Interviewer: What is the target, and where does the binder sit?

Designer: It is a putative pterin-4-alpha-carbinolamine dehydratase from Pseudomonadota. The binder, a nanobody, is modelled against a mostly helical site with some loop residues.

Interviewer: Here is the target sequence: MDLILKTCEPCKGDISPLTRAEAQNYINKTPMWTLSEGSNRIRREFKFVDYISALKFVNHVGNLSEAEGHHPEITFGWGYVNIEIFTHKINGLHENDFILASKINKVYS

And the starting nanobody: QVQLQESGGGLVQPGGSLRLSCAASGSIDNAYLMGWYRQPPGKQREWVATINFLGKTKYADSVKGRFAISRDNAKNTVYLQMNDLKPEDTAVYYCNAKFADSESWGQGTQVTVSS

Predicted structure:
């Protein structure tokens, strides 16, 4: 199923995080995103020519995240934006993390 | 919600040129993607060109080298320069703006390429 077509759903806190195998299947659908060592976070670095371009991207990602109700950690500086996504309620990965990642890829493309 | 209005369509001979304009009712800064689509007679709407918030452009193969998308942020306007027009370019052309939580479409402008 195409992740870009889905909408993030509120996560019930009682569910288990995705297993490493499940997360690996999802990461294959989100090019350039990587799993953390513990398979409980996903991350991507985005490159830009300068600081203002990076800042514009951060603002677009922020607007997207607020609209989806699912929020990443963002660090940025001159020429780069680093984004980390996970689901706080389960301290791990959920389909929502990959839905957001796919939409962030769309903003960048 | 930002409103979009296309203009600049009309009748033109093969090989001719037209410039379409898409005027927005407000700022397009929060649109991460602006674009042009077209609907040929009796066919589904198809993508033509996009320009993102950084000015990066992309084109459908059928229009590469003939069409150029650009934008003027001071005027909240997006343009489509169409050169070397062919009968198969005949369509209603629509402007599109994508925001984080919404999408706006213009009403369309007719382009007819005929002898």
């Amino acid at each position: 199923m195409d992740l870009i077509l889905k909408t993030c759903e509120p996560c019930k806190g009682d569910i288990s995080p995705l297993t490493r195998a499940e997360a690996q299947n999802y990461i294959n659908k989100t090019p350039m995103w990587t799993l953390s060592e513990g398979s409980n976070r996903i991350r991507r670095e985005f490159k830009f020519v300068d600081y203002i371009s990076a800042l514009k991207f951060v603002n677009h990602v922020g607007n997207l995240s607020e609209a989806e109700g699912h929020h990443p950690e963002i660090t940025f500086g001159w020429g780069y934006v680093n984004i980390e996504i996970f689901t706080h309620k389960i301290n791990g990965l959920h389909e929502n993390d990959f839905i957001l990642a796919s939409k962030i890829n769309k903003v960048y493309s | 919600q930002v409103q979009l209005q296309e203009s600049g369509g009309g009748l033109v001979q093969p090989g001719g040129s037209l410039r379409l304009s898409c005027a927005a009712s407000g700022s397009i800064d929060n649109a991460y993607l602006m674009g042009w689509y077209r609907q040929p007679p009796g066919k589904q709407r198809e993508w033509v060109a996009t320009i993102n918030f950084l000015g990066k452009t992309k084109y459908a193969d059928s229009v590469k080298g003939r069409f150029a998308i650009s934008r003027d942020n001071a005027k909240n306007t997006v343009y489509l320069q169409m050169n070397d027009l062919k009968p198969e370019d005949t369509a209603v052309y629509y402007c599109n703006a994508k925001f984080a939580d919404s999408e706006s479409w213009g009403q369309g402008t007719q382009v007819t390429v005929s002898s």

How do they meet?

Designer: Numbering runs sequentially along each chain, without an antibody scheme. The binder's Tyr32, in CDR1, lies against target His60 and Val107. In CDR2, Phe53 touches target Lys56, Phe57, His60 and Val107, while Leu54 meets Phe48 and Ser53. Ala100, in CDR3, rests on target Asn63 and Leu64. Every structure and binding outcome here comes from computation, not experiment.

Interviewer: What happens to binding when the nanobody carries p.Asp29Glu and p.Ala31Met?

Designer: It likely goes up, so this becomes the parent, the design the next trial builds on. Both CDR1 positions only graze target His60, before and after. Elsewhere, binder Lys98 gains target Lys106, Ala100 loses Leu64, and binder Asp101 settles against the similarly charged Glu68. These shifts don't clearly explain the gain, and neither mutation can be credited alone.

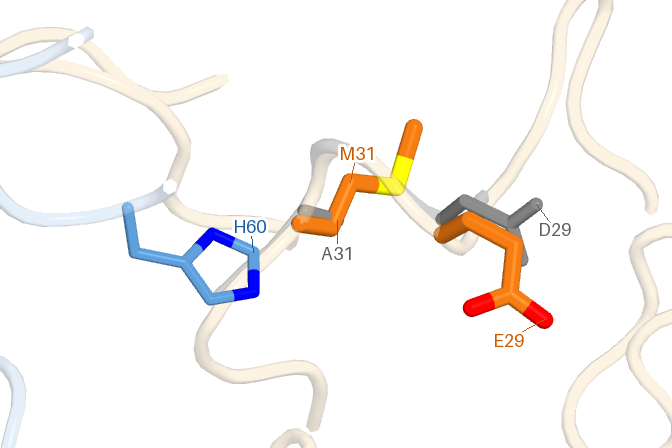
Mutations p.Asp29Glu and p.Ala31Met beside target His60, with old side chains gray, new ones orange and target residues blue. In every panel, a dashed line is a polar contact in that particular model; the discussion ignores those that don't recur across predictions.

Interviewer: Quick question: do p.Met31Glu and p.Phe53Ser make it bind better?

Designer: No, it is predicted to bind far worse, and no reliable pose emerges. Met31 only brushes the target, whereas Phe53 nestles among target Lys56, Phe57, His60 and Val107. Losing that ring is the likelier cause, though the trial doesn't separate them.

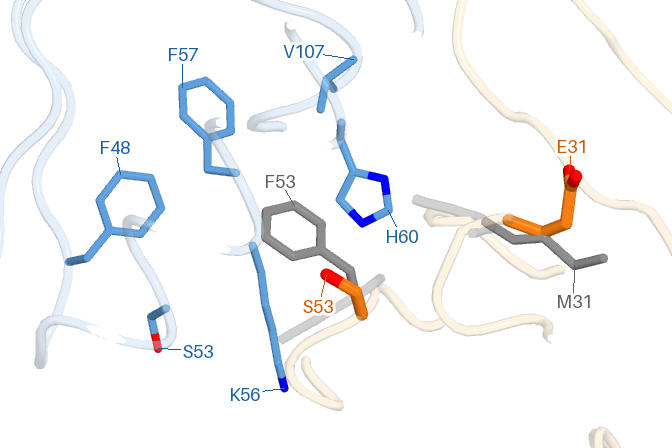
Mutations p.Phe53Ser and p.Met31Glu, laid onto the parent's pose, near target Lys56, Phe57, His60 and Val107.

Interviewer: I'm thinking about p.Asp101Trp. Worth it?

Designer: Probably not; binding is predicted to fall. This CDR3 residue leaves target Ala67 and Glu68 for Ile4, Leu64, Lys103 and Lys106. Binder Phe99 gains target Asn63, but Tyr32 and Lys98 both lose target Lys106. The bulky ring may displace more useful contacts than it adds.

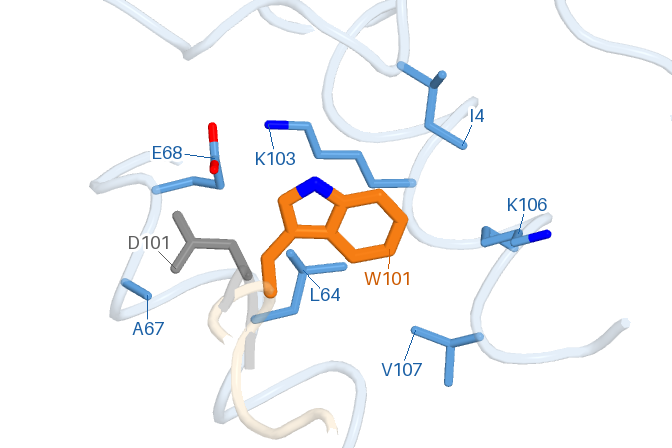
Mutation p.Asp101Trp among target Ile4, Leu64, Ala67, Glu68, Lys103 and Lys106.

Interviewer: Does p.Asp101Asn strengthen the binder's hold?

Designer: Yes, predicted binding strengthens, and this is the new parent. Asparagine stays against target Ala67 and Glu68 and adds a hydrogen bond to Glu68. Replacing a repelled carboxylate with a neutral amide of similar size plausibly outweighs binder Tyr32 losing target Lys106.

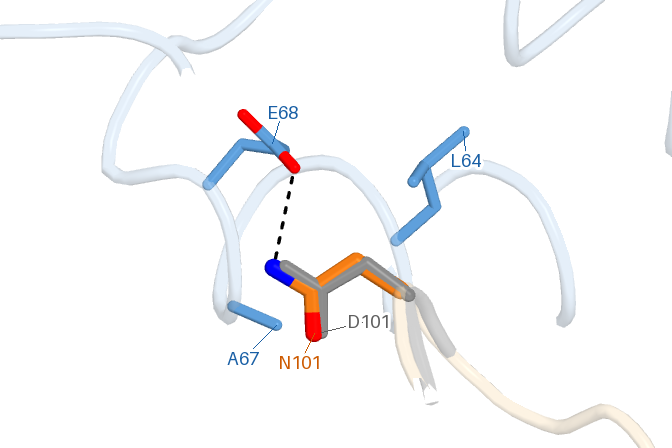
Mutation p.Asp101Asn beside target Leu64, Ala67 and Glu68.

Interviewer: What happens to binding in the p.Asn101Tyr variant?

Designer: It likely drops sharply, so Asn101 stays. Tyrosine still touches target Ala67 but loses Glu68, hydrogen bond included, perhaps because it is too large to sit as the amide does. A new hydrogen bond from binder Asn52 to the backbone of target Ser109 doesn't compensate.

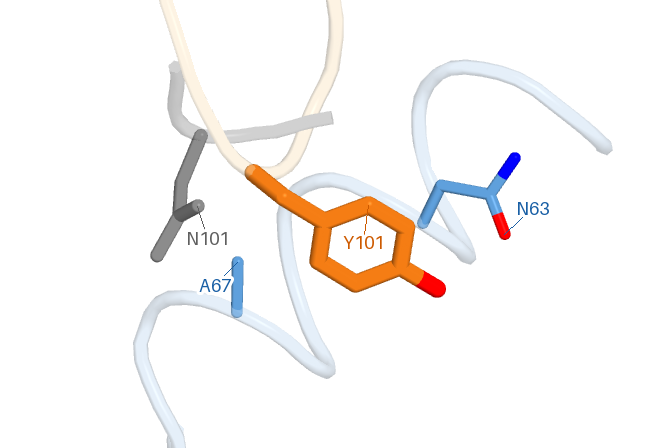
Mutation p.Asn101Tyr, with the parent laid onto the new pose, near target Asn63 and Ala67.

Interviewer: Does p.Leu54Phe make it bind better?

Designer: No, it is expected to bind worse. Leucine spans target Phe48 and Ser53, while phenylalanine keeps only Phe48, although binder Tyr32 regains target Lys106. A flat ring seems to fit here less well than leucine's branched tip.

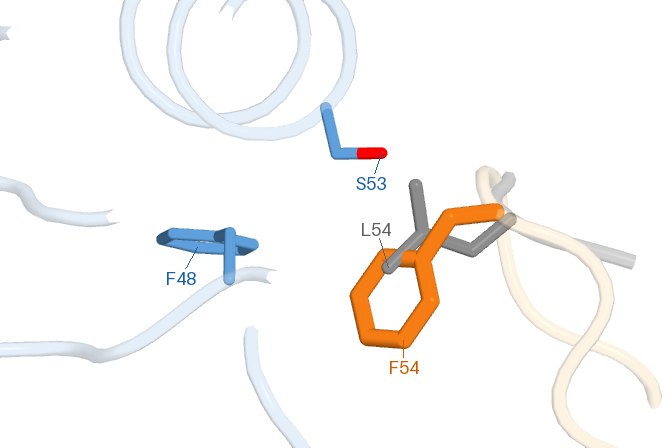
Mutation p.Leu54Phe beside target Phe48 and Ser53.

Interviewer: Is p.Met31Leu worth making?

Designer: Probably not; a large fall in binding is predicted. Either side chain only skims target His60. Binder Ala100 loses target Asn63, which now touches and hydrogen-bonds to binder Asn30, and Asn52 bonds to the target's Ser109 backbone. The loops may shift, but the contacts don't explain so large a loss.

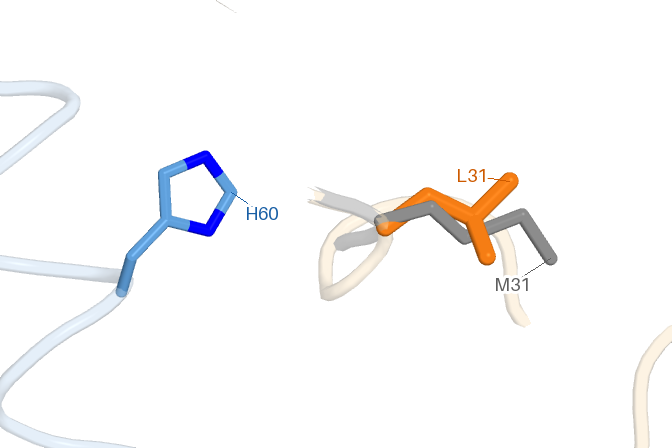
Mutation p.Met31Leu near target His60.

Interviewer: Does p.Tyr32Pro strengthen the grip?

Designer: No, modelled binding gets much weaker. Proline keeps target His60 but loses Val107, and binder Leu54 slips off target Ser53. New contacts appear, including a salt bridge from binder Glu29 to target Lys56, without rescuing it. Proline lacks the aromatic ring's reach and may also bend CDR1.

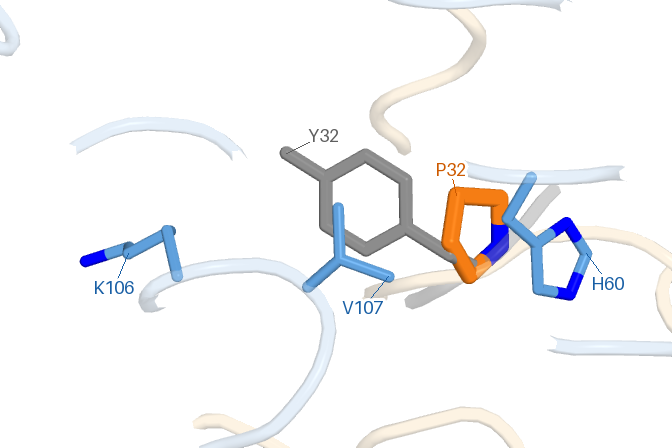
Mutation p.Tyr32Pro beside target His60, Lys106 and Val107.

Interviewer: What happens with p.Asn52Thr and p.Leu54Met together?

Designer: Binding likely goes down a long way. In the parent, Asn52 scarcely reaches target Ser109, and Leu54 lies on Phe48 and Ser53. The variant can't be placed with confidence, so contacts cannot tell us which CDR2 mutation is responsible.

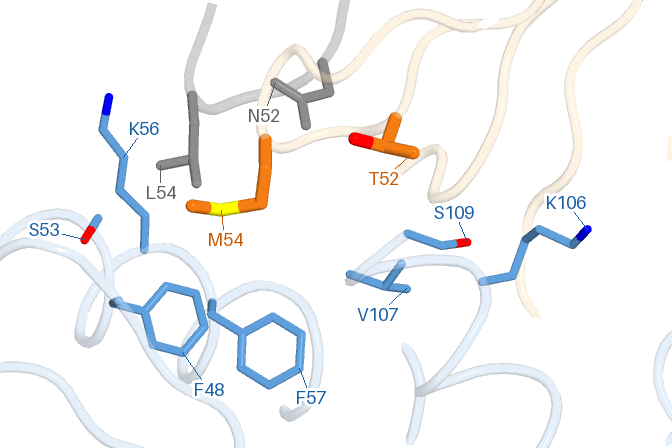
Mutations p.Leu54Met and p.Asn52Thr near target Phe48, Ser53 and Ser109.

Interviewer: Quickly, do p.Phe53Leu and p.Ala100Leu improve binding?

Designer: No, predicted binding is far worse, with no dependable pose. The parent's Phe53 sits against target Lys56, Phe57 and His60, and its Ala100 against Asn63. Leucine might underfill the first spot, crowd the second, or both.

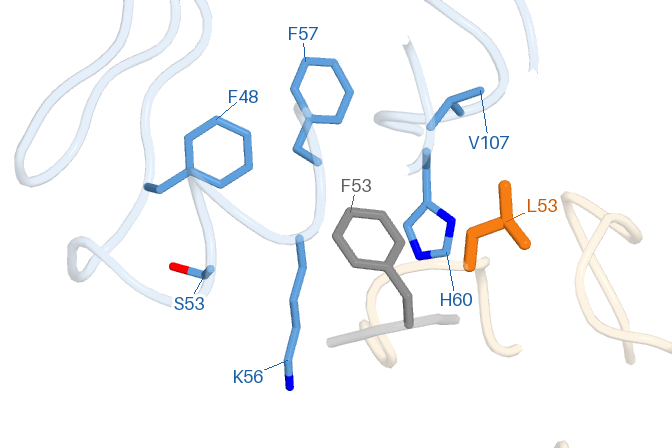
Mutation p.Phe53Leu among target Lys56, Phe57, His60 and Val107.

Interviewer: How about p.Tyr32Asn with p.Leu54Tyr? Worth it?

Designer: Probably not; binding is predicted to fall steeply, and the binder's placement becomes uncertain. The pair removes the ring covering target His60 and Val107 and puts one where leucine meets Phe48 and Ser53. Both resemble earlier unfavorable changes, so either could contribute.

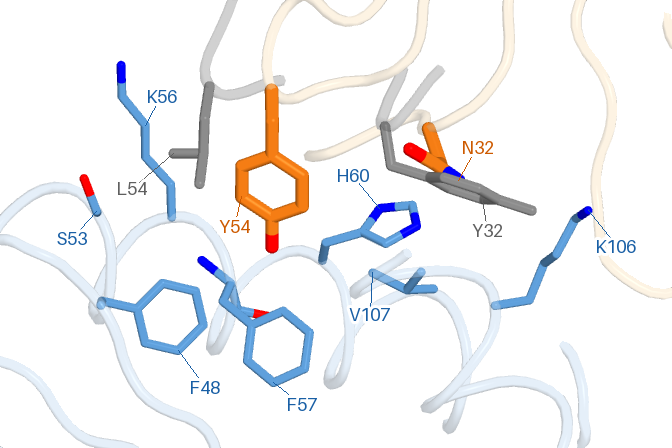
Mutations p.Leu54Tyr and p.Tyr32Asn near target Phe48, Ser53, His60 and Val107.

Interviewer: Do p.Leu54Asn and p.Ala100Met strengthen the hold?

Designer: No, computed binding gets much weaker. Asn54 keeps target Ser53 but loses Phe48, while Met100 touches target Asn63 as alanine does, and binder Tyr32 regains Lys106. A polar amide is probably a poor partner for Phe48's ring, though methionine may share the blame.

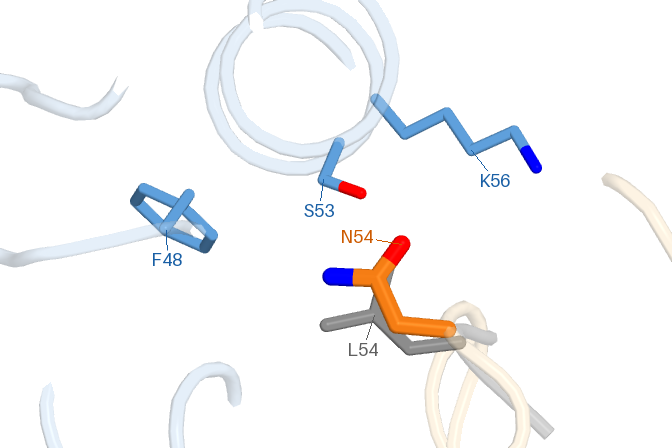
Mutation p.Leu54Asn beside target Phe48, Ser53 and Lys56.

Interviewer: What happens to binding with p.Asn30Leu and p.Tyr32Trp?

Designer: It likely goes up, and both enter the parent. Tryptophan keeps target His60 and Val107 and adds Lys106. Binder residue 30 goes from brushing target His60 and Asn63 to brushing only His60. The broader ring plausibly covers this patch better, but its effect isn't isolated.

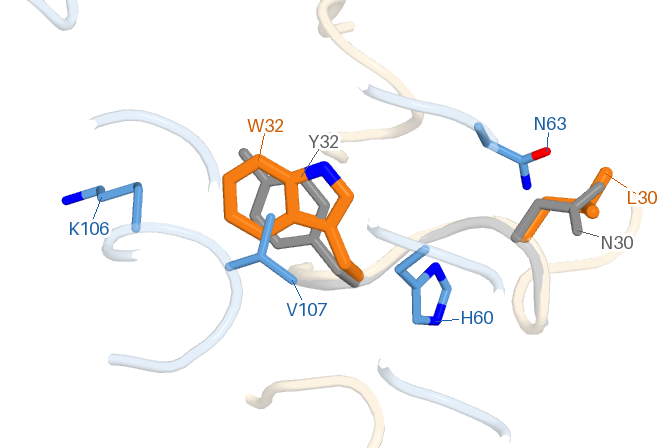
Mutations p.Tyr32Trp and p.Asn30Leu beside target His60, Asn63, Lys106 and Val107.

Interviewer: Does p.Phe53Leu on its own make it bind better?

Designer: No, it is expected to bind far worse, and no convincing pose remains. Here the loss belongs to one mutation. Leucine is hydrophobic too, so the surface formed by target Lys56, Phe57, His60 and Val107 appears to need phenylalanine's size or flat face.

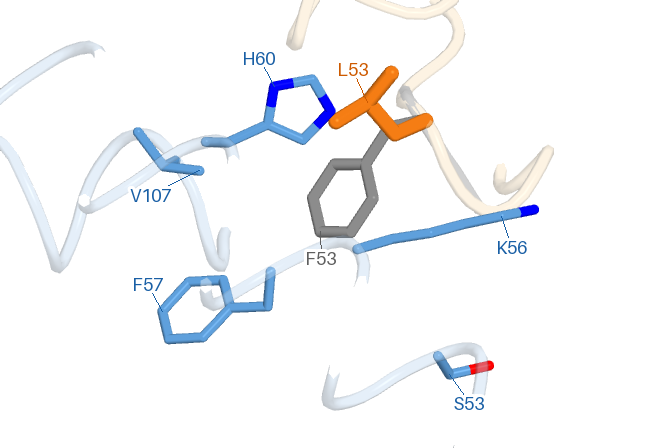
Mutation p.Phe53Leu, laid onto the parent's pose, near target Lys56, Phe57, His60 and Val107.

Interviewer: I'm considering p.Trp32Val with p.Asn101Leu. Worth it?

Designer: Probably not; a large loss of binding is predicted. Val32 keeps target His60 and Val107 but loses Lys106. Leu101 touches target Leu64, Ala67 and Glu68, yet its side chain cannot hydrogen-bond. Those losses may outweigh gains elsewhere, including a salt bridge between binder Glu29 and target Lys56.

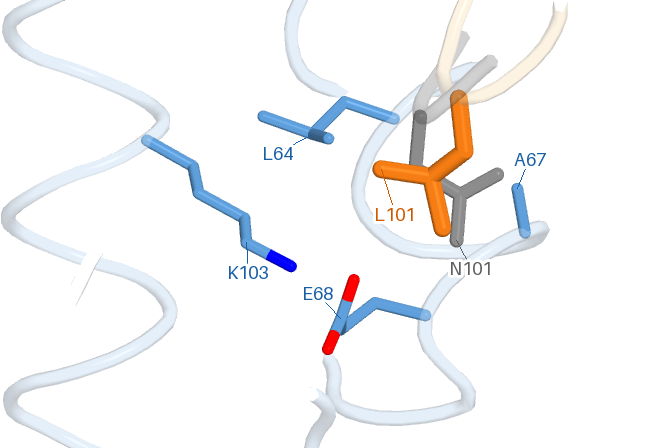
Mutation p.Asn101Leu beside target Leu64, Ala67, Glu68 and Lys103.

Interviewer: Do p.Phe53Leu and p.Leu54Val strengthen the hold?

Designer: No, predicted binding gets much weaker, with no trustworthy pose. Removing the ring from target Phe57 and its neighbors is already damaging alone, so we learn little about the shorter valine near target Phe48 and Ser53.

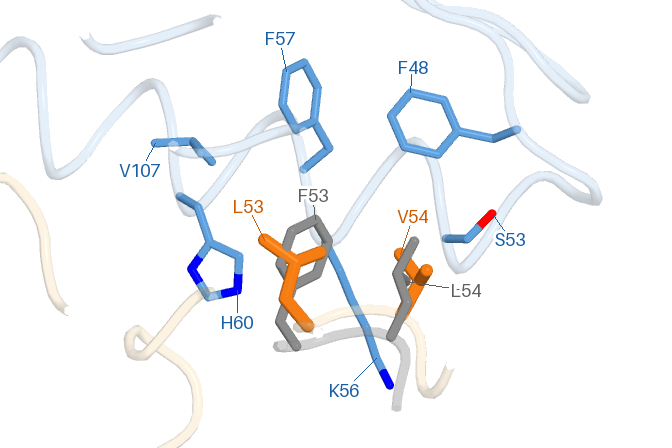
Mutations p.Phe53Leu and p.Leu54Val near target Phe48, Ser53, Phe57 and His60.

Interviewer: Which design comes out best overall?

Designer: The one carrying p.Asp29Glu, p.Asn30Leu, p.Ala31Met, p.Tyr32Trp and p.Asp101Asn. It is predicted to bind far better than the start, with a confidently modelled interface.

Its sequence is: QVQLQESGGGLVQPGGSLRLSCAASGSIELMWLMGWYRQPPGKQREWVATINFLGKTKYADSVKGRFAISRDNAKNTVYLQMNDLKPEDTAVYYCNAKFANSESWGQGTQVTVSS

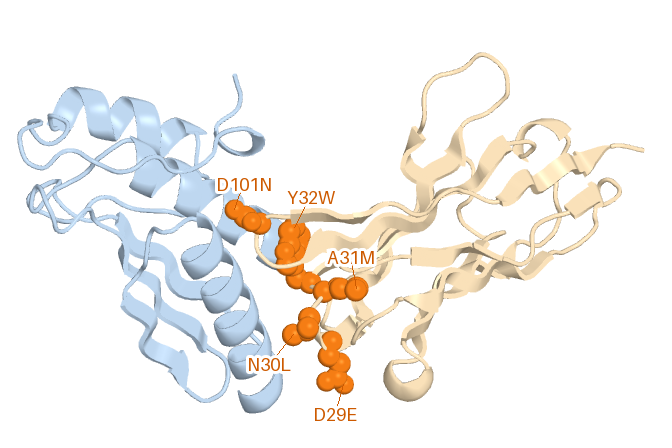
The whole final complex, with the target pale blue, the binder pale orange and side chains that differ from the start as orange spheres.

Interviewer: So what does this target want from a binder?

Designer: The predictions favor aromatic rings around target His60 and Val107: phenylalanine at binder position 53, and tryptophan at 32, introduced together with Leu30. They favor leucine at 54, spanning target Phe48 and Ser53, and a small neutral amide at 101, hydrogen-bonded to target Glu68. Binder Ala100 stays against target Asn63, though its replacements appear only in paired mutations, and methionine is preferred to leucine at 31 despite little direct contact.

They argue against shrinking either ring, putting an aromatic at 54, or placing negative charge or a bulky ring at 101. In these models, extra hydrogen bonds or salt bridges elsewhere don't make up for disturbing those central contacts.